User: Which surface of archaeal ribonuclease P protein component 1 does this antibody fragment cover?

Target: MNTIENVLKDELIGLHVEVVASKNKDQIGLKGRVVDETKNMLVIAQNSTEKKVYKAQTSFKFTLKDGQNVLVDGILLLARPEERIKKTIRKTRW

Starting design: VH: QVHLEESGGGLVKPGGSLRLSCVASGFTFSNYYMSWIRQAPGKGLEWLSYINNNGDKTSNADSMKGRFTISRDNARSSLYLQVHSLRVEDTAVYYCARYILVLGSYSPLFDHWGQGTLVTVSS VL: QSALTQPPSASGTPGQRVTISCSGSSSNSLSNAVHWYQQLPGTAPKLLIYSNSYRPSGVPDRFSGSRSGTSASLAISGLRSEDEADYYCAARDSSTGGTVFGTGTKVTVL

Modelled complex:
């Protein structure tokens, strides 16, 4: 099993991320490291600034620890990590 | 800005061999799986092979039948397809594609494609 | 290799809505997402729709995708002459972990 399924269940802090689609067009292309996370938002550090990005309106590209890039719809990341750990991925399990 | 450029195609007789190359730029090559896809003239798309980001795992379509070998050189940002024992039915445009996984689907996604290189197998 | 089934052609006049179906095969467990690619004449394929319904940046909103059961659909609303192209669906091949493409649909703008 690869590490892709763990994205829903692990904390996202520390991962490299890029915003690849968003209802907020000004955020498309934003990339950096996730430094904080709430139920509805990711905080991404880009250089010396932090940007808050709503999960539900955004599609992300994460770089996993093995170097693999994965696309993630931000709706799948809603909720705090502890609540995500309990969720079952029902519709596209493999 | 993402760019993939295939080369190495050409005219070859049945039974011959070619090495196809794809040079990548505009992205961190070693963070992506890569794939080869071909299209015979007037026909549809046919997936051939993929290779993972560090090159130690591959998967191949049954149509390759051990005649095609995918490899990569991350230091050169290059993807390769070695093709052997070519047949007339291998005549096609061969595409290099960047492969990215999408959470929850596992269907390979080819988000960027090269322009293709033509292989013509004719006696 | 089993292909996903698409109609071989579809047509419409400018402004009309055209839909293209994509049906699975036994080698494609249709629990996996469907992607769509556009191939303009003489060019390489281009990603059009991913994960059944998402549009990458730069794809006009007149293109939409949907999924119902074992079938997926691409719709082109407000058909334009530049939409004349071949369209391919694609999904995971469970036997290889690779991709099976659909048979392709040529869209003609009348």
């Amino acid at each position: 099993m690869n590490t892709i399924e763990n994205v829903l269940k692990d904390e996202l802090i520390g991962l490299h991320v890029e915003v690849v689609a968003s209802k907020n067009k000004d955020q498309i292309g934003l990339k950096g490291r996730v430094v904080d996370e709430t139920k509805n938002m990711l905080v991404i550090a880009q250089n010396s600034t932090e940007k808050k990005v709503y999960k539900a309106q955004t599609s992300f590209k994460f770089t996993l620890k093995d170097g693999q890039n994965v696309l993630v719809d931000g709706i799948l990341l809603l909720a705090r990590p502890e609540e995500r750990i309990k969720k079952t991925i029902r519709k596209t399990r493999w | 800005q993402v760019h993939l450029e295939e080369s190495g195609g050409g005219l070859v007789k049945p039974g011959g061999s070619l090495r196809l190359s794809c040079v990548a730029s505009g992205f961190t090559f070693s963070n992506y799986y890569m794939s080869w896809i071909r299209q015979a003239p007037g026909k549809g798309l046919e997936w051939l092979s993929y290779i993972n980001n560090n090159g130690d795992k591959t998967s191949n379509a049954d149509s390759m039948k051990g005649r095609f070998t995918i490899s990569r050189d991350n230091a050169r940002s290059s993807l390769y397809l070695q093709v052997h024992s070519l047949r007339v039915e291998d005549t096609a445009v061969y595409y290099c594609a960047r492969y990215i996984l999408v959470l929850g689907s596992y269907s390979p996604l080819f988000d960027h494609w090269g322009q293709g290189t033509l292989v013509t197998v004719s006696s | 290799q089993s292909a996903l089934t698409q109609p071989p052609s579809a047509s419409g006049t400018p402004g009309q809505r055209v839909t293209i179906s994509c049906s699975g095969s036994s080698s494609n467990s249709l629990s996996n997402a469907v992607h769509w690619y556009q191939q303009l004449p003489g060019t390489a394929p281009k990603l059009l729709i991913y994960s059944n319904s998402y549009r990458p940046s730069g794809v006009p909103d007149r293109f939409s995708g949907s999924r119902s059961g074992t079938s997926a659909s691409l719709a082109i609303s407000g058909l334009r002459s530049e939409d004349e192209a071949d369209y391919y669906c694609a999904a995971r091949d469970s036997s290889t972990g690779g991709t099976v493409f659909g048979t392709g649909t040529k869209v003609t703008v009348l």

Model: Mainly the strand from G67 to D73 and its neighbours, plus the N-terminal helix and C-terminal tail. All structures and outcomes here come from computation, not measurement. Antibody residues are marked HC (heavy chain) or LC (light chain), and unmarked ones are the target's. Numbering is sequential along each chain.

User: What does HC I100F, in CDR-H3, do?

Model: The mutant is predicted to bind far worse. HC I100 nestles against K61, N69, V70 and L71, whereas phenylalanine yields no reliable bound structure. The ring may be too bulky.

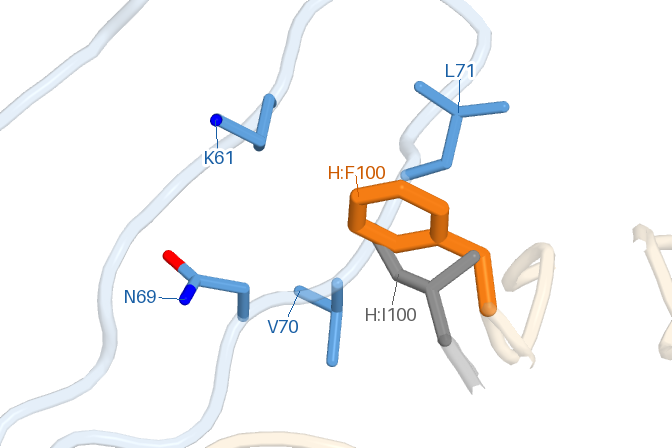
HC I100F by K61, N69, V70 and L71, with the old side chain gray, the new orange and target residues blue. Dashes in these pictures mark polar contacts in a single prediction; the description keeps to bonds found in a majority of the models.

User: And HC N53T, in CDR-H2?

Model: The predicted effect is strongly negative, with no trustworthy pose. The asparagine only grazes D66, G67 and Q68, so its contacts don't explain this.

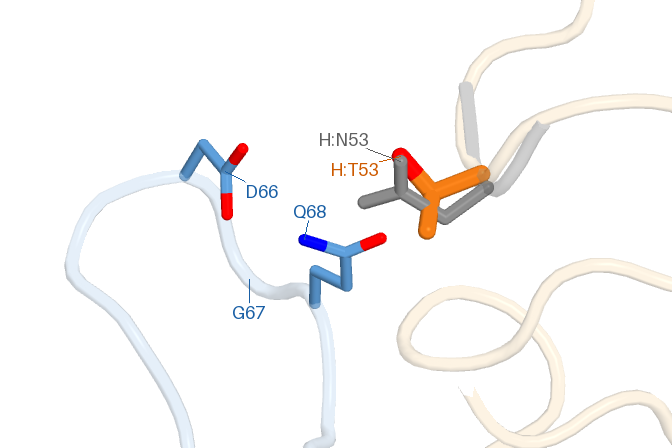
HC N53T laid onto the parent's pose, near D66, G67 and Q68.

User: What if HC N53T comes with HC Y33N, in CDR-H1?

Model: That comes out behind the parent sequence in the prediction. Tyrosine's packing and hydrogen bond with Q68 go, and both new residues merely brush it. The antibody shifts, picking up W94 but losing HC N31's backbone hydrogen bond with N69.

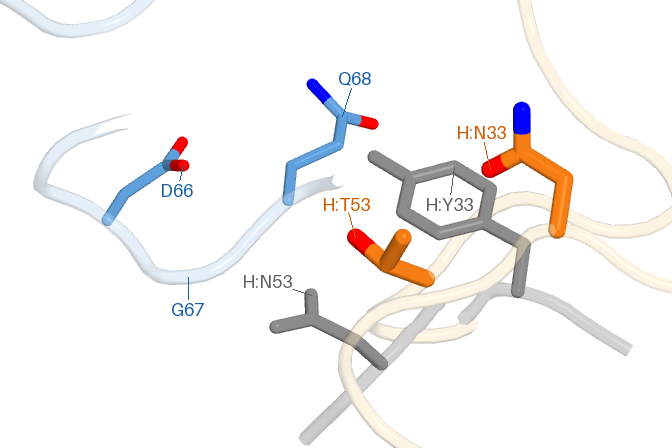
HC Y33N and HC N53T near D66, G67 and Q68.

User: How about HC I100L with the framework substitution LC Y50K?

Model: Predicted binding is much worse, and no dependable pose emerges. Leucine reshapes the side chain against K61 and L71, while lysine replaces a ring that rests on L71 and hydrogen-bonds to S59. Either could be responsible.

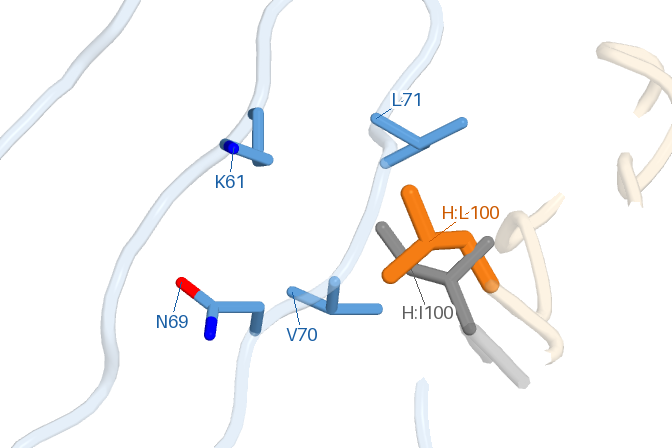
HC I100L beside K61, N69, V70 and L71.

User: What about LC N32D, in CDR-L1?

Model: It is predicted to bind better and joins the parent sequence. Asparagine has no lasting contact, but aspartate forms a salt bridge with K91. A negative charge plausibly suits this lysine- and arginine-rich tail.

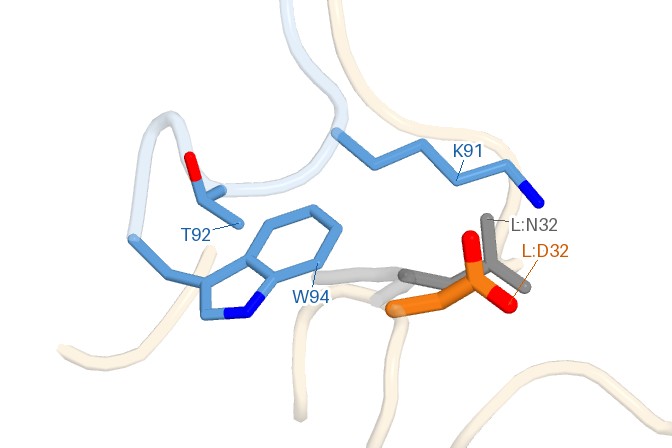
LC N32D with K91, T92 and W94.

User: And the same substitution in CDR-H1, HC N31D?

Model: Here the predicted effect is sharply negative. Asparagine lies against G67 and N69, pairing backbones with N69; aspartate gives no credible complex. Its charge may be unwelcome so near D66.

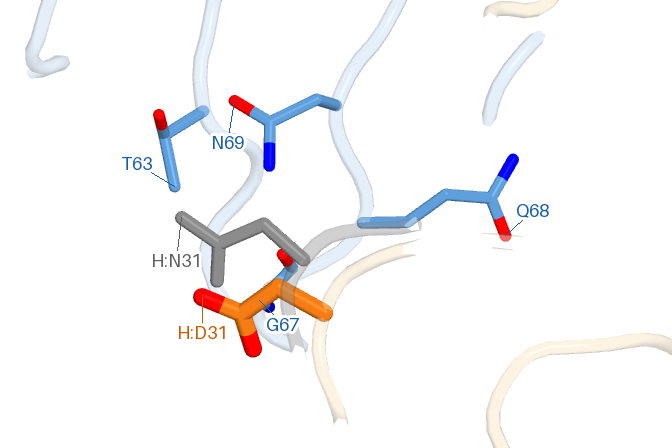
HC N31D near T63, G67, Q68 and N69.

User: What happens with HC Y32D plus HC S105A?

Model: The prediction is essentially level, so the parent sequence stays. Aspartate keeps tyrosine's packing and hydrogen bond with N69, but loses the bond to K61. Alanine gives up only a faint CDR-H3 contact with W94. Retaining N69 may be enough.

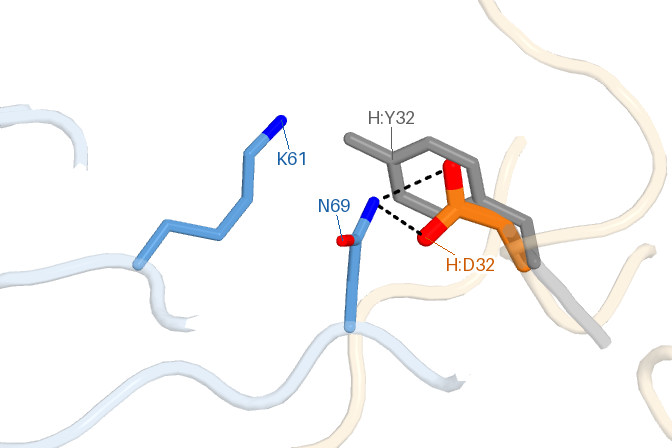
HC Y32D with K61 and N69.

User: And HC Y33A?

Model: It falls behind in the prediction. In this parent the tyrosine only skims Q68, yet with alanine the pose moves, and HC N31 and HC Y32 lose hydrogen bonds to N69. The ring may help position CDR-H1.

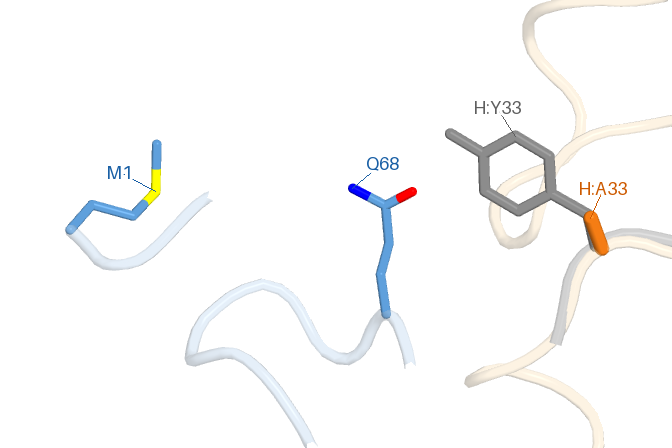
HC Y33A near M1 and Q68.

User: What does HC G104W do in CDR-H3?

Model: The mutant is predicted to bind worse. Glycine sits lightly by the tail, whereas tryptophan presses on V7, L8, V72 and L76. The pose shifts and HC L101 leaves Q68 and V70. The ring may be crowding a patch that HC L103 already serves.

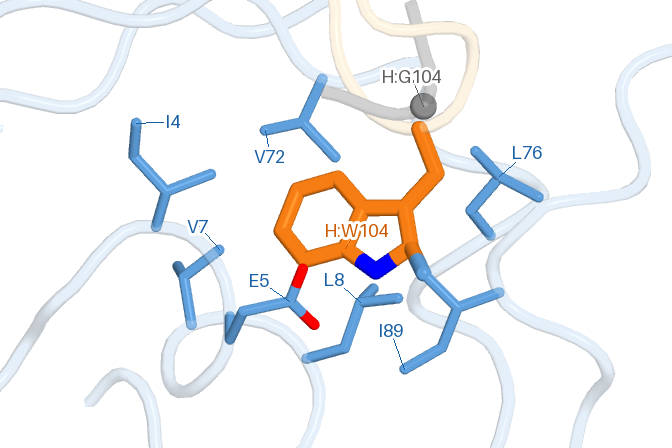
HC G104W among I4, E5, V7, L8, V72, L76 and I89.

User: And LC Y54W, in CDR-L2?

Model: This comes out ahead in the prediction and is carried forward. Tyrosine offers just a hydrogen bond to D73. Tryptophan keeps it while spreading over A21, Q57, T58, S59 and D73, so the broader ring probably covers otherwise unused surface.

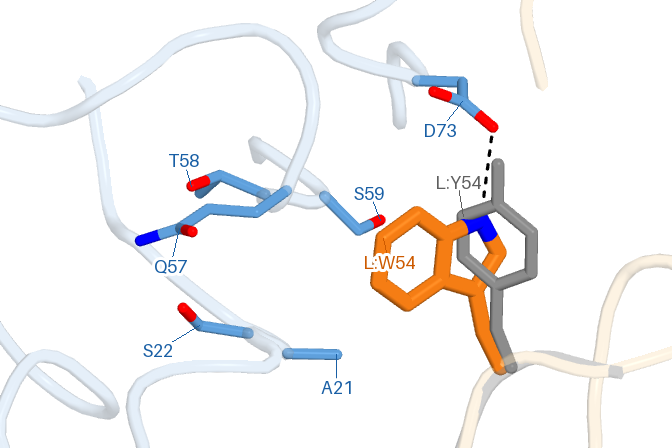
LC Y54W with A21, S22, Q57, T58, S59 and D73, the old binder laid onto the new pose.

User: How does HC Y106R, in CDR-H3, fare?

Model: Predicted binding hardly changes, and the parent sequence stands. Tyrosine leans on K91 and arginine on W94, apparently an even trade.

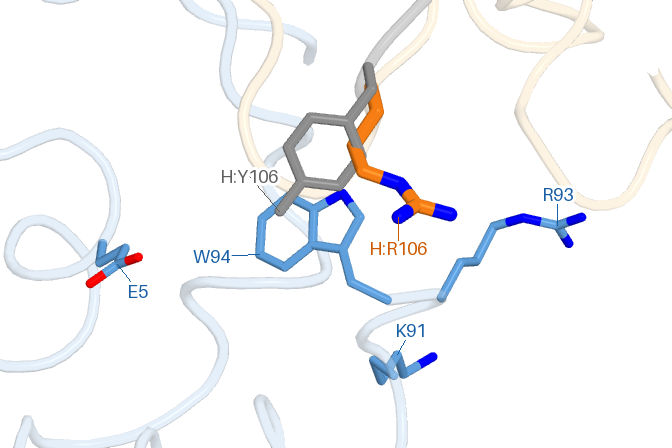
HC Y106R near E5, K91, R93 and W94.

User: What about HC Y99Q, in the same loop?

Model: The predicted effect is negative. Neither side chain touches the target consistently, but HC N31 and HC N53 lose hydrogen bonds to Q68. Perhaps the ring braces the neighbouring loops.

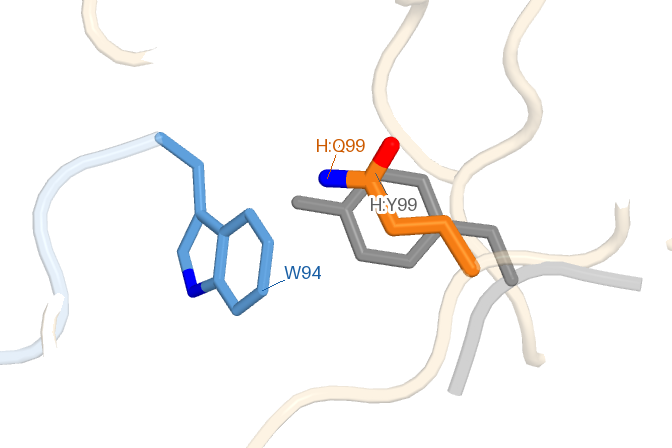
HC Y99Q shown with W94.

User: And HC I100K?

Model: It trails far behind in the prediction, without a convincing pose. Isoleucine rests on K61 and L71, and lysine would put like charges together. With phenylalanine also faring badly, this site seems to favor a compact, nonpolar side chain.

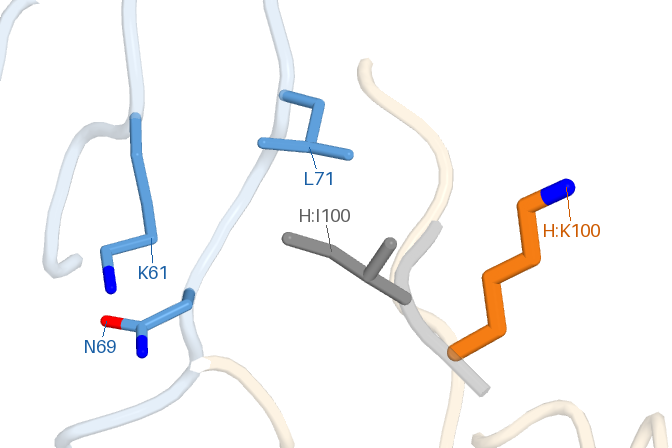
HC I100K beside K61, N69 and L71.

User: What of HC N31G together with HC V102I?

Model: The predicted effect is positive, and both enter the parent sequence. Glycine gives up asparagine's contacts with G67 but keeps the backbone hydrogen bonds to Q68 and N69. Isoleucine lies on L71, as valine does. A closer backbone fit or extra nonpolar bulk might help, but neither substitution can be credited alone.

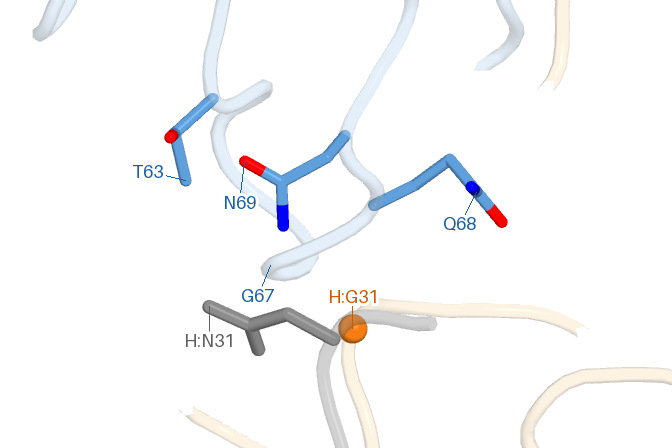
HC N31G near T63, G67, Q68 and N69.

User: And HC Y106G?

Model: It is predicted to bind about equally well and is not kept. Tyrosine's hydrogen bond to the R90 backbone and its packing on K91 and T92 disappear. HC Y50 and HC K57 engage W94, possibly compensating.

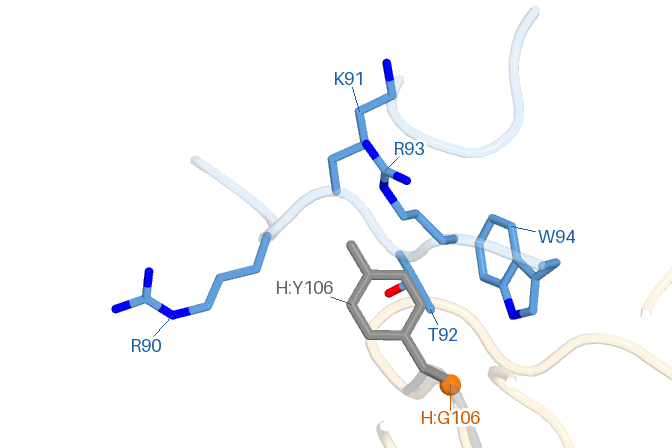
HC Y106G beside R90, K91, T92, R93 and W94.

User: Which design is best overall?

Model: The one with LC N32D, LC Y54W, HC N31G and HC V102I, predicted to bind far better than the start.

Final design: VH: QVHLEESGGGLVKPGGSLRLSCVASGFTFSGYYMSWIRQAPGKGLEWLSYINNNGDKTSNADSMKGRFTISRDNARSSLYLQVHSLRVEDTAVYYCARYILILGSYSPLFDHWGQGTLVTVSS VL: QSALTQPPSASGTPGQRVTISCSGSSSNSLSDAVHWYQQLPGTAPKLLIYSNSWRPSGVPDRFSGSRSGTSASLAISGLRSEDEADYYCAARDSSTGGTVFGTGTKVTVL

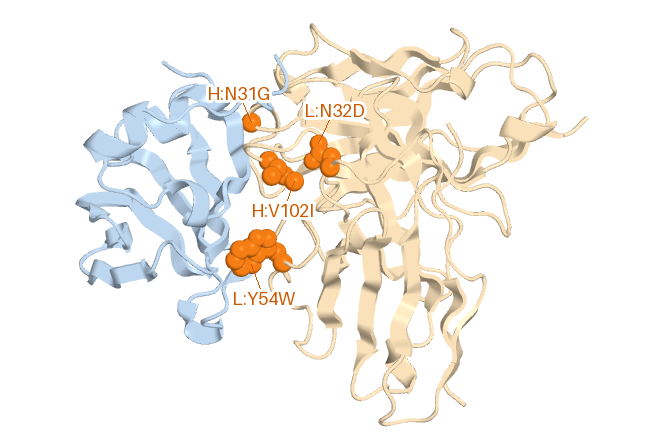
The final complex, target pale blue and binder pale orange, with substituted side chains as orange spheres.

User: So what does this target want from a binder?

Model: The predictions favor backbone pairing along the exposed strand: HC G31 with N69, and HC L101 and HC L103 with L71. Aliphatic side chains accompany it, with HC I100 and HC I102 on L71, and HC L103 in the hydrophobic patch of I4, V7, L8, V72 and L76.

They also favor aromatic rings at LC 50 and LC 54, particularly tryptophan reaching D73 from LC 54. Aspartate at LC 32 helps, although its K91 salt bridge is not evident in the final model. HC 106 is tolerant.

They disfavor phenylalanine or lysine at HC 100, aspartate at HC 31, threonine at HC 53, tryptophan at HC 104, and removing the rings of HC Y33 or HC Y99, even where those make little direct contact.